The target is a single-stranded DNA-binding protein from Gammaproteobacteria, of a family that coats exposed DNA during replication and repair. The site is mostly a surface of beta strands, bordered by loops and a short helix, and the binder is a nanobody with three binding loops, CDR1 to CDR3.

Target sequence: MIVTTVIGNLGADCRTNNVSGTAVCNFAVAGKSGFGDREQTLWFDCALWGKQAESKLVDYLKKGQLVAVSGELGEREHEGKVYKTLRVEKIRLCGGQTEAKPVQQAKQQAASQQAPSSDFEDDMDIPF

Starting nanobody: QVQLVESGGGSVQPGGSLRLSCVVSGYTISSYYMGWFRQVPGKGLEWVSGILSFNGETYYADSVKGRFTISQDNAKNTVYLQMNSLKPEDTAMYYCAAVDPFGADYDYKYYWGKGTQVTVSS

Structure prediction before any mutation:
Amino acid sequence: MIVTTVIGNLGADCRTNNVSGTAVCNFAVAGKSGFGDREQTLWFDCALWGKQAESKLVDYLKKGQLVAVSGELGEREHEGKVYKTLRVEKIRLCGGQTEAKPVQQAKQQAASQQAPSSDFEDDMDIPF
Amino acid sequence: QVQLVESGGGSVQPGGSLRLSCVVSGYTISSYYMGWFRQVPGKGLEWVSGILSFNGETYYADSVKGRFTISQDNAKNTVYLQMNSLKPEDTAMYYCAAVDPFGADYDYKYYWGKGTQVTVSS
């Protein structure tokens, strides 16, 4: 058993599904490892299953969101490439954010009532 | 390689009880969603129950809720299905499955056992 904690940003909005009666949420997190000239960005393919994947937490798992995720580290090979997996046991949103409003409400935005959300700047790279 | 071996099937009268076991080798069950499925001859595969082995959350199909109980023993790497108040409609081949938590485009990988027959007859 290898447990890993990653603090990093989502590379895209999470992907939700229902698998055999159970909710699942998949997302990739970019974490920085090392210092100075040895600093590198490592990607972790995360899976969050169960009640947390049904919760309002998922509404905040959008591209650029900073999270702390902890879980069981693994690997998968696909088409000759090996990538890191993380079965999430614990997750925390990092940084201040107002409650997300689900986009499935088709009502127009009330501009004066919208609280700002955290997002990336104009740069598409994951900030550290 | 993941291997799943079911046991505990058999014949029982209506109202009776059986306990199915699924012993897993090649992986630790705490890394998977573990499920029970059944197939009645001439029908499609029906999901029965599931457990998230890493946190103990349990899930049941409406047709078995209140009668069946899924549980685990992580030390034995085993998942159980306690089936109480059995009905003739519960007669089926019962399969244990492990579902890989990581999927691409809704393509979650399943690992299946060979099944164990449960027969409920008066």

Numbering runs sequentially along each chain, without an antibody scheme. Every structure and outcome here is computed, not measured in an assay. Each mutant carries two edits and is compared with the parent, the best design so far, so neither edit can be judged alone.

Problem: Should leucine 52 to asparagine in CDR2 and phenylalanine 102 to isoleucine in CDR3 go into affinity maturation?

Solution: No; they are predicted to undermine binding severely. In the parent, Leu52 touches the target's Thr22 and Trp49, while Phe102 lies against its Asp45 to Ala47, Arg76 and Thr85 to Arg87. The mutant has no reliable pose, but losing a greasy contact and a broad ring together is plausibly costly.

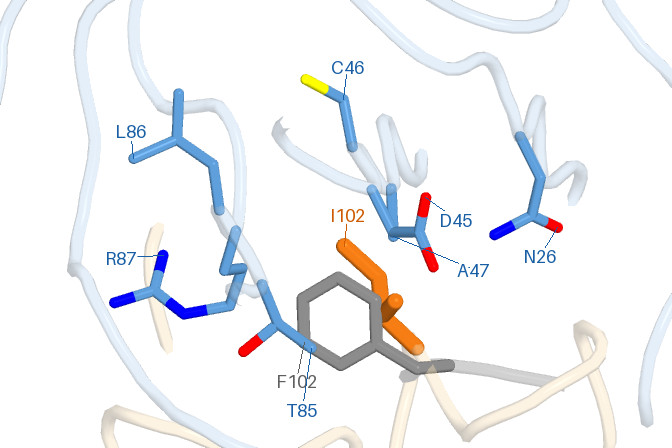
Phenylalanine 102 to isoleucine, overlaid on the parent's pose near the target's Asp45 and Arg87, with old side chains gray, new ones orange and target residues blue. Each close-up shows one of several predicted models, with close polar atoms joined by dashes; the text goes by what most predictions agree on, which may be fewer bonds.

Problem: True or false: proline 101 to leucine and glycine 103 to leucine, both in CDR3, would favor binding.

Solution: True, by prediction, and this becomes the parent. Pro101 rested on the target's Ala47 and Trp49. In a shifted pose, Leu101 contacts Trp49 and Arg87 and makes a backbone hydrogen bond to Trp49, perhaps helped by the amide hydrogen that proline lacks. Leu103, where glycine made no steady contact, reaches the target's Arg76 and bonds through its backbone to Asn26.

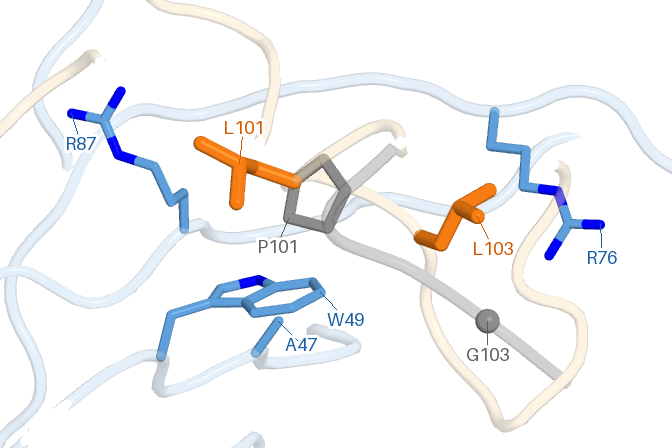
Leucines replacing Pro101 and Gly103, with the target's Ala47, Trp49, Arg76 and Arg87.

Problem: Does tyrosine 33 to serine in CDR1, with leucine 101 to tryptophan, make a weaker or stronger partner?

Solution: Much weaker, the prediction says. Tyr33 covered the target's Ser20 and Thr22 and hydrogen-bonded to the Ser20 backbone. Serine may be too short for that, and tryptophan too bulky beside the target's Trp49, but no dependable pose emerges to check either idea.

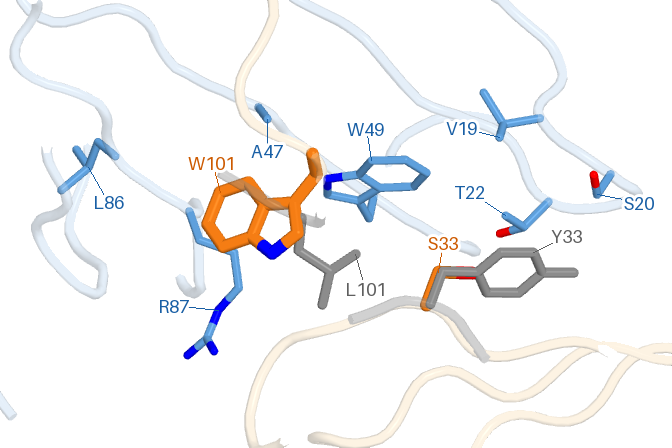
Tyrosine 33 to serine and leucine 101 to tryptophan, overlaid on the parent's pose near the target's Ser20 and Trp49.

Problem: Were the binder to carry glutamate 57 to aspartate in CDR2 and leucine 101 to lysine, how would it fare?

Solution: Likely worse than the parent. Glu57 hydrogen-bonded to the backbone of the target's Lys51, a contact the shorter aspartate loses. The pose shifts, and Lys101 keeps touching the target's Trp49 but trades Arg87, a like charge, for Val24 and Asn26.

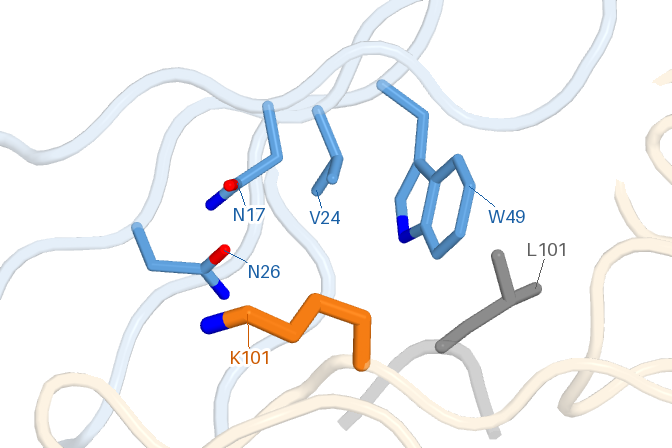
Leucine 101 to lysine near the target's Val24, Asn26 and Trp49, with the parent overlaid on the new pose.

Problem: Should phenylalanine 102 to histidine and tyrosine 108 to serine, both in CDR3, be kept?

Solution: Yes; they are predicted to boost binding, and the parent takes both. Phe102 simply lay against the target's Glu72 to Gly74 and Arg87. Histidine keeps a flat ring but adds hydrogen bonds to the target's Glu72 and Thr85, and a backbone bond to Arg76, which seems to suit this polar patch. Ser108 only grazes the target's Val19, so the tyrosine's broad contacts, including Val24, Asn26 and Trp49, appear dispensable here.

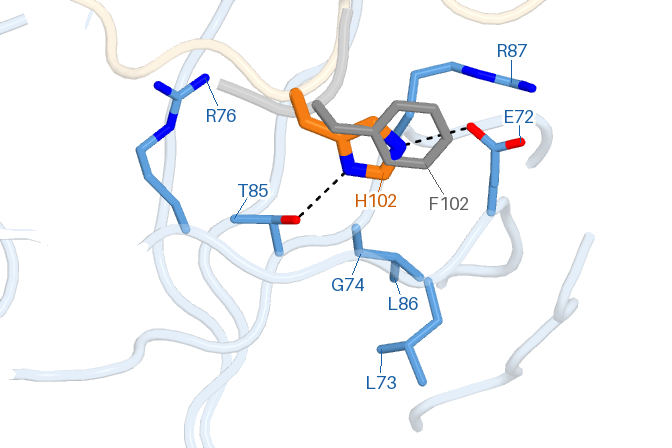
Phenylalanine 102 to histidine near the target's Glu72, Thr85 and Arg87, with the parent overlaid on the new pose.

Problem: True or false: histidine 102 to glutamate, with tyrosine 106 to leucine in CDR3, would favor binding.

Solution: False; the pair is predicted to disfavor it. Glu102 loses histidine's hydrogen bonds and only brushes the target, possibly repelled by its Glu72. Neither residue at 106 makes steady contact.

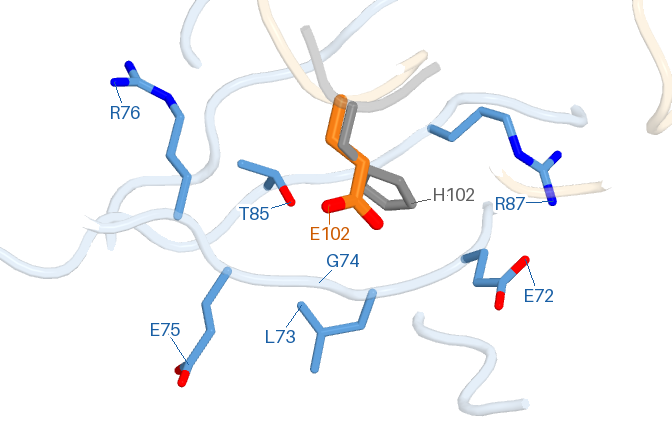
Histidine 102 to glutamate, with the target's Glu72, Glu75 and Thr85.

Problem: Do phenylalanine 54 to tryptophan and tyrosine 59 to methionine, both in CDR2, make a weaker or stronger partner?

Solution: Weaker, as modelled. Position 54 still meets the target's Arg87 and Glu89, and position 59 its Thr22. His102 loses its backbone bond to the target's Arg76, but the contacts otherwise explain little.

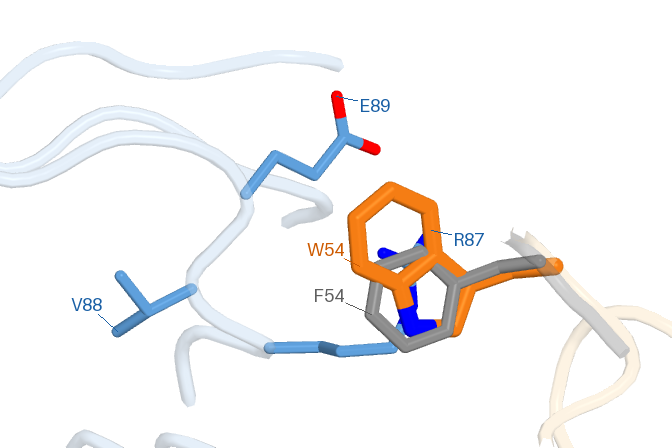
Phenylalanine 54 to tryptophan, with the target's Arg87, Val88 and Glu89.

Problem: How would the binder fare with serine 31 to glutamate in CDR1 and valine 99 to leucine in CDR3?

Solution: Likely better, making this the parent. Ser31 hardly reached the target's Glu72. Glu31 lies against it and forms a salt bridge with the target's Arg87, which may outweigh both the neighboring like charge and the lost bond from His102 to Glu72. Leu99 touches the target's Val19 more lightly than valine did.

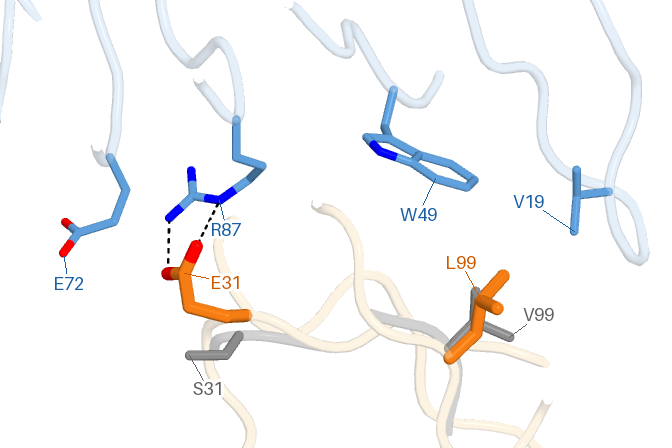
Serine 31 to glutamate and valine 99 to leucine, with the target's Val19, Trp49, Glu72 and Arg87.

Problem: Should glutamate 31 to aspartate and leucine 103 to proline go forward?

Solution: No; they are predicted to weaken binding. Asp31 keeps the salt bridge to the target's Arg87 and the nearby charge of Glu72, but no longer rests against Glu72. Pro103 leaves the target's Arg76 for Asp45 to Ala47 and Thr85, and may constrain the loop unhelpfully.

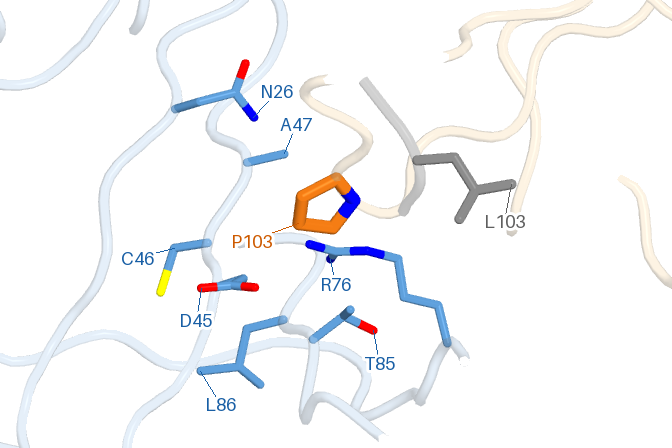
Leucine 103 to proline, with the target's Asp45, Ala47, Arg76 and Thr85.

Problem: True or false: leucine 52 to phenylalanine, with tyrosine 110 to asparagine in CDR3, would favor binding.

Solution: False; predicted binding falls sharply. Phe52 adds the target's Thr22 and Gly50 to leucine's contact with Trp49. Asn110 loses tyrosine's hydrogen bond to the target's Ser20 and touches its terminal Phe128 instead. The lost bond or crowding at 52 could be responsible.

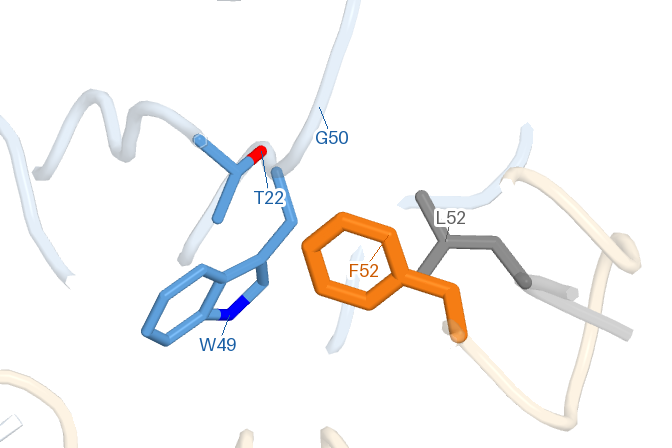
Leucine 52 to phenylalanine, with the target's Thr22, Trp49 and Gly50.

Problem: Do tyrosine 59 to tryptophan and histidine 102 to leucine make a weaker or stronger partner?

Solution: Far weaker, by prediction. Trp59 gives up a hydrogen bond to the target's Thr22 for one to its Glu54, and spreads onto Gly50 and Lys51. Leu102 cannot make histidine's bond to the target's Thr85 and retains only Arg87, while Glu31 loses its salt bridge. Those losses seem to outweigh the added surface.

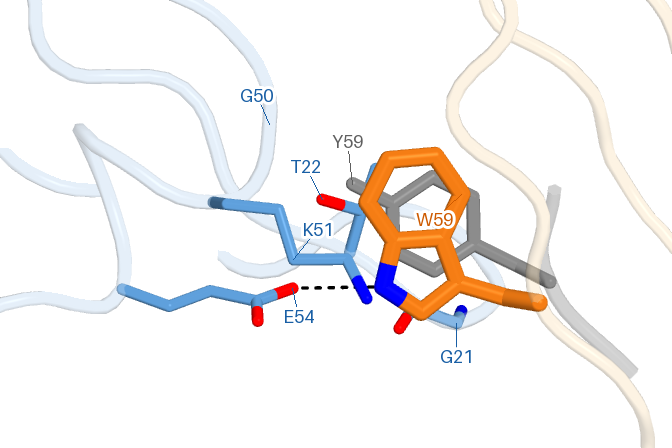
Tyrosine 59 to tryptophan, with the target's Thr22, Lys51 and Glu54.

Problem: Were the binder to carry histidine 102 to phenylalanine and tyrosine 106 to glycine, how would it fare?

Solution: Likely much worse. Phe102 packs widely but lacks the hydrogen bond to the target's Thr85, suggesting that a ring alone is not enough. Tyr106, which in this parent bonds to the target's Asp45 and touches Arg76, gives way to a lone backbone bond with Asn26. Glu31's salt bridge again disappears.

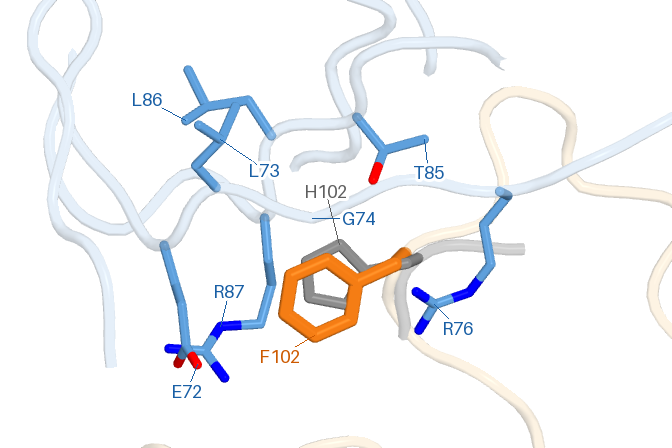
Histidine 102 to phenylalanine, with the target's Glu72, Arg76, Thr85 and Arg87.

Problem: Should methionine 34 to leucine in CDR1 and aspartate 105 to glycine in CDR3 go into affinity maturation?

Solution: Yes; predicted binding improves, and both join the parent. Position 34 has no steady target contact before or after. Gly105 surrenders a salt bridge to the target's Arg15 and most contact with Asn26, but the binder's Ala104 gains a backbone hydrogen bond to Asn26. Glycine's flexibility may let the loop settle better.

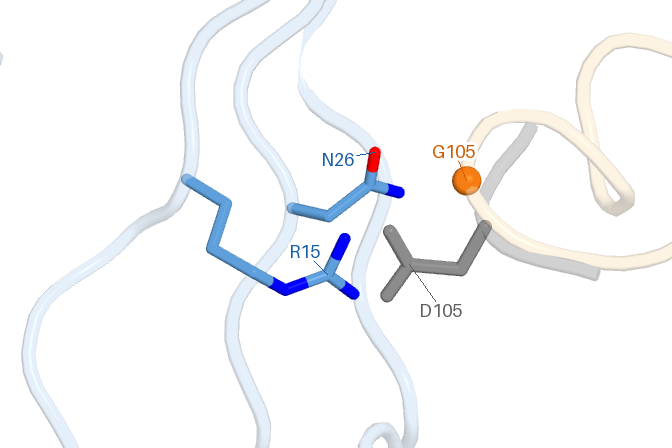
Aspartate 105 to glycine, with the target's Arg15 and Asn26.

Problem: True or false: glutamate 57 to tryptophan and histidine 102 to aspartate would favor binding.

Solution: False; they are predicted to disfavor it strongly. The binder adopts a different pose, with Trp57 on the target's Lys32 and Ser33 instead of Lys51, and Asp102 making no steady contact. Two hydrogen-bonding anchors have apparently gone at once.

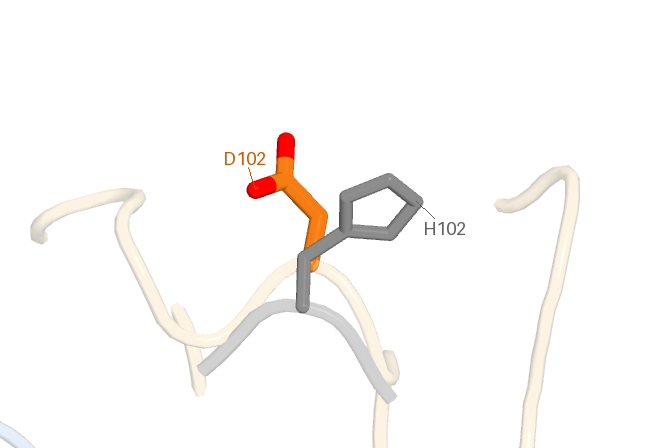
Histidine 102 to aspartate, with the parent overlaid on the new pose and no target residue near enough to draw.

Problem: Does histidine 102 to aspartate, with leucine 103 to tryptophan, make a weaker or stronger partner?

Solution: Much weaker, as computed. Trp103 touches the target's Arg76 just as leucine did. Asp102, however, only skims the target's Thr85 and Arg87, and Glu31 loses its salt bridge, so position 102 is the likelier cause.

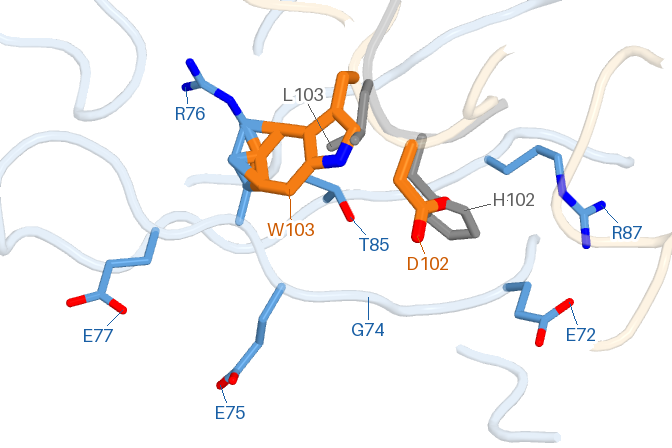
Histidine 102 to aspartate and leucine 103 to tryptophan, with the target's Glu72, Arg76, Thr85 and Arg87.

Problem: How would the binder fare with glutamate 31 to leucine and tyrosine 106 to leucine?

Solution: Likely worse. Uncharged Leu31 cannot pair with the target's Arg87, and Leu106 loses tyrosine's contacts with its Asp45 and Arg76. His102 regains a hydrogen bond to the target's Glu72, apparently too little to compensate.

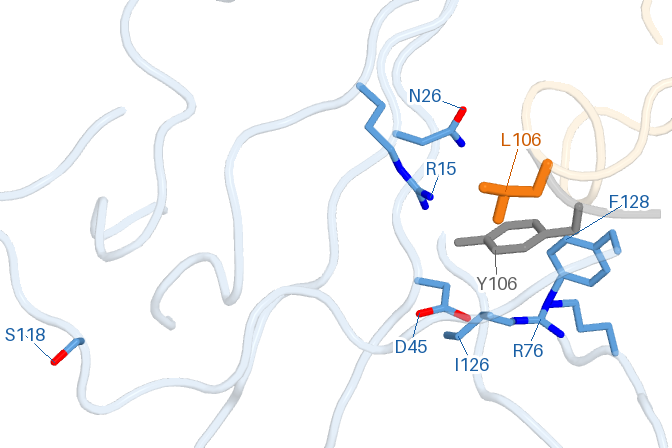
Tyrosine 106 to leucine, with the target's Asn26, Asp45 and Arg76.

Problem: Should glutamate 57 to phenylalanine and leucine 101 to threonine be kept?

Solution: No; they are predicted to undermine binding badly. Phe57 loses contact with the target's Lys51. Thr101 preserves leucine's contacts and adds a hydrogen bond to the target's Arg87, yet Glu31 loses its bridge to that arginine, perhaps through competition.

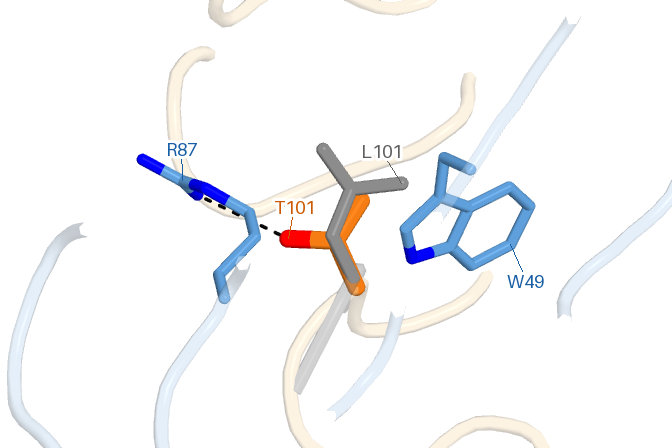
Leucine 101 to threonine, with the target's Trp49 and Arg87.

The best design is therefore the parent carrying Glu31, Leu34, Leu99, Leu101, His102, Leu103, Gly105 and Ser108. It is predicted to bind far better than the starting nanobody, with a confidently modelled interface.

Final sequence: QVQLVESGGGSVQPGGSLRLSCVVSGYTISEYYLGWFRQVPGKGLEWVSGILSFNGETYYADSVKGRFTISQDNAKNTVYLQMNSLKPEDTAMYYCAALDLHLAGYDSKYYWGKGTQVTVSS

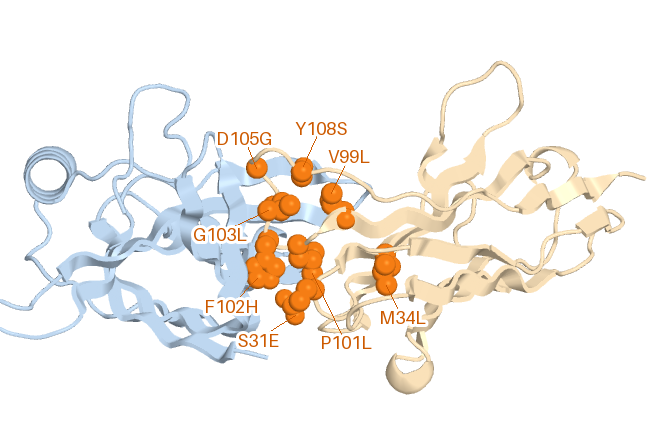
The final complex, with the target pale blue, the binder pale orange and side chains that differ from the start as orange spheres.

What, then, does this target want? With the caution that every edit came paired, the predictions favor a CDR3 with leucine at 101 against the target's Trp49 and Arg87, histidine at 102 as a flat ring that hydrogen-bonds to Thr85, and leucine at 103 and tyrosine at 106 against Arg76. Small residues serve at 105 and 108, and the binder's Ala104 backbone meets the target's Asn26.

Around that core, they favor glutamate at 31 for the target's Arg87 and at 57 for its Lys51 backbone, leucine at 52 on Trp49, and tyrosines at 33, 59 and 110 to hydrogen-bond with its Ser20 and Thr22. They argue against acidic or purely hydrophobic residues at 102, shortening either glutamate, and larger aromatics in CDR2, where added bulk never accompanies a predicted gain.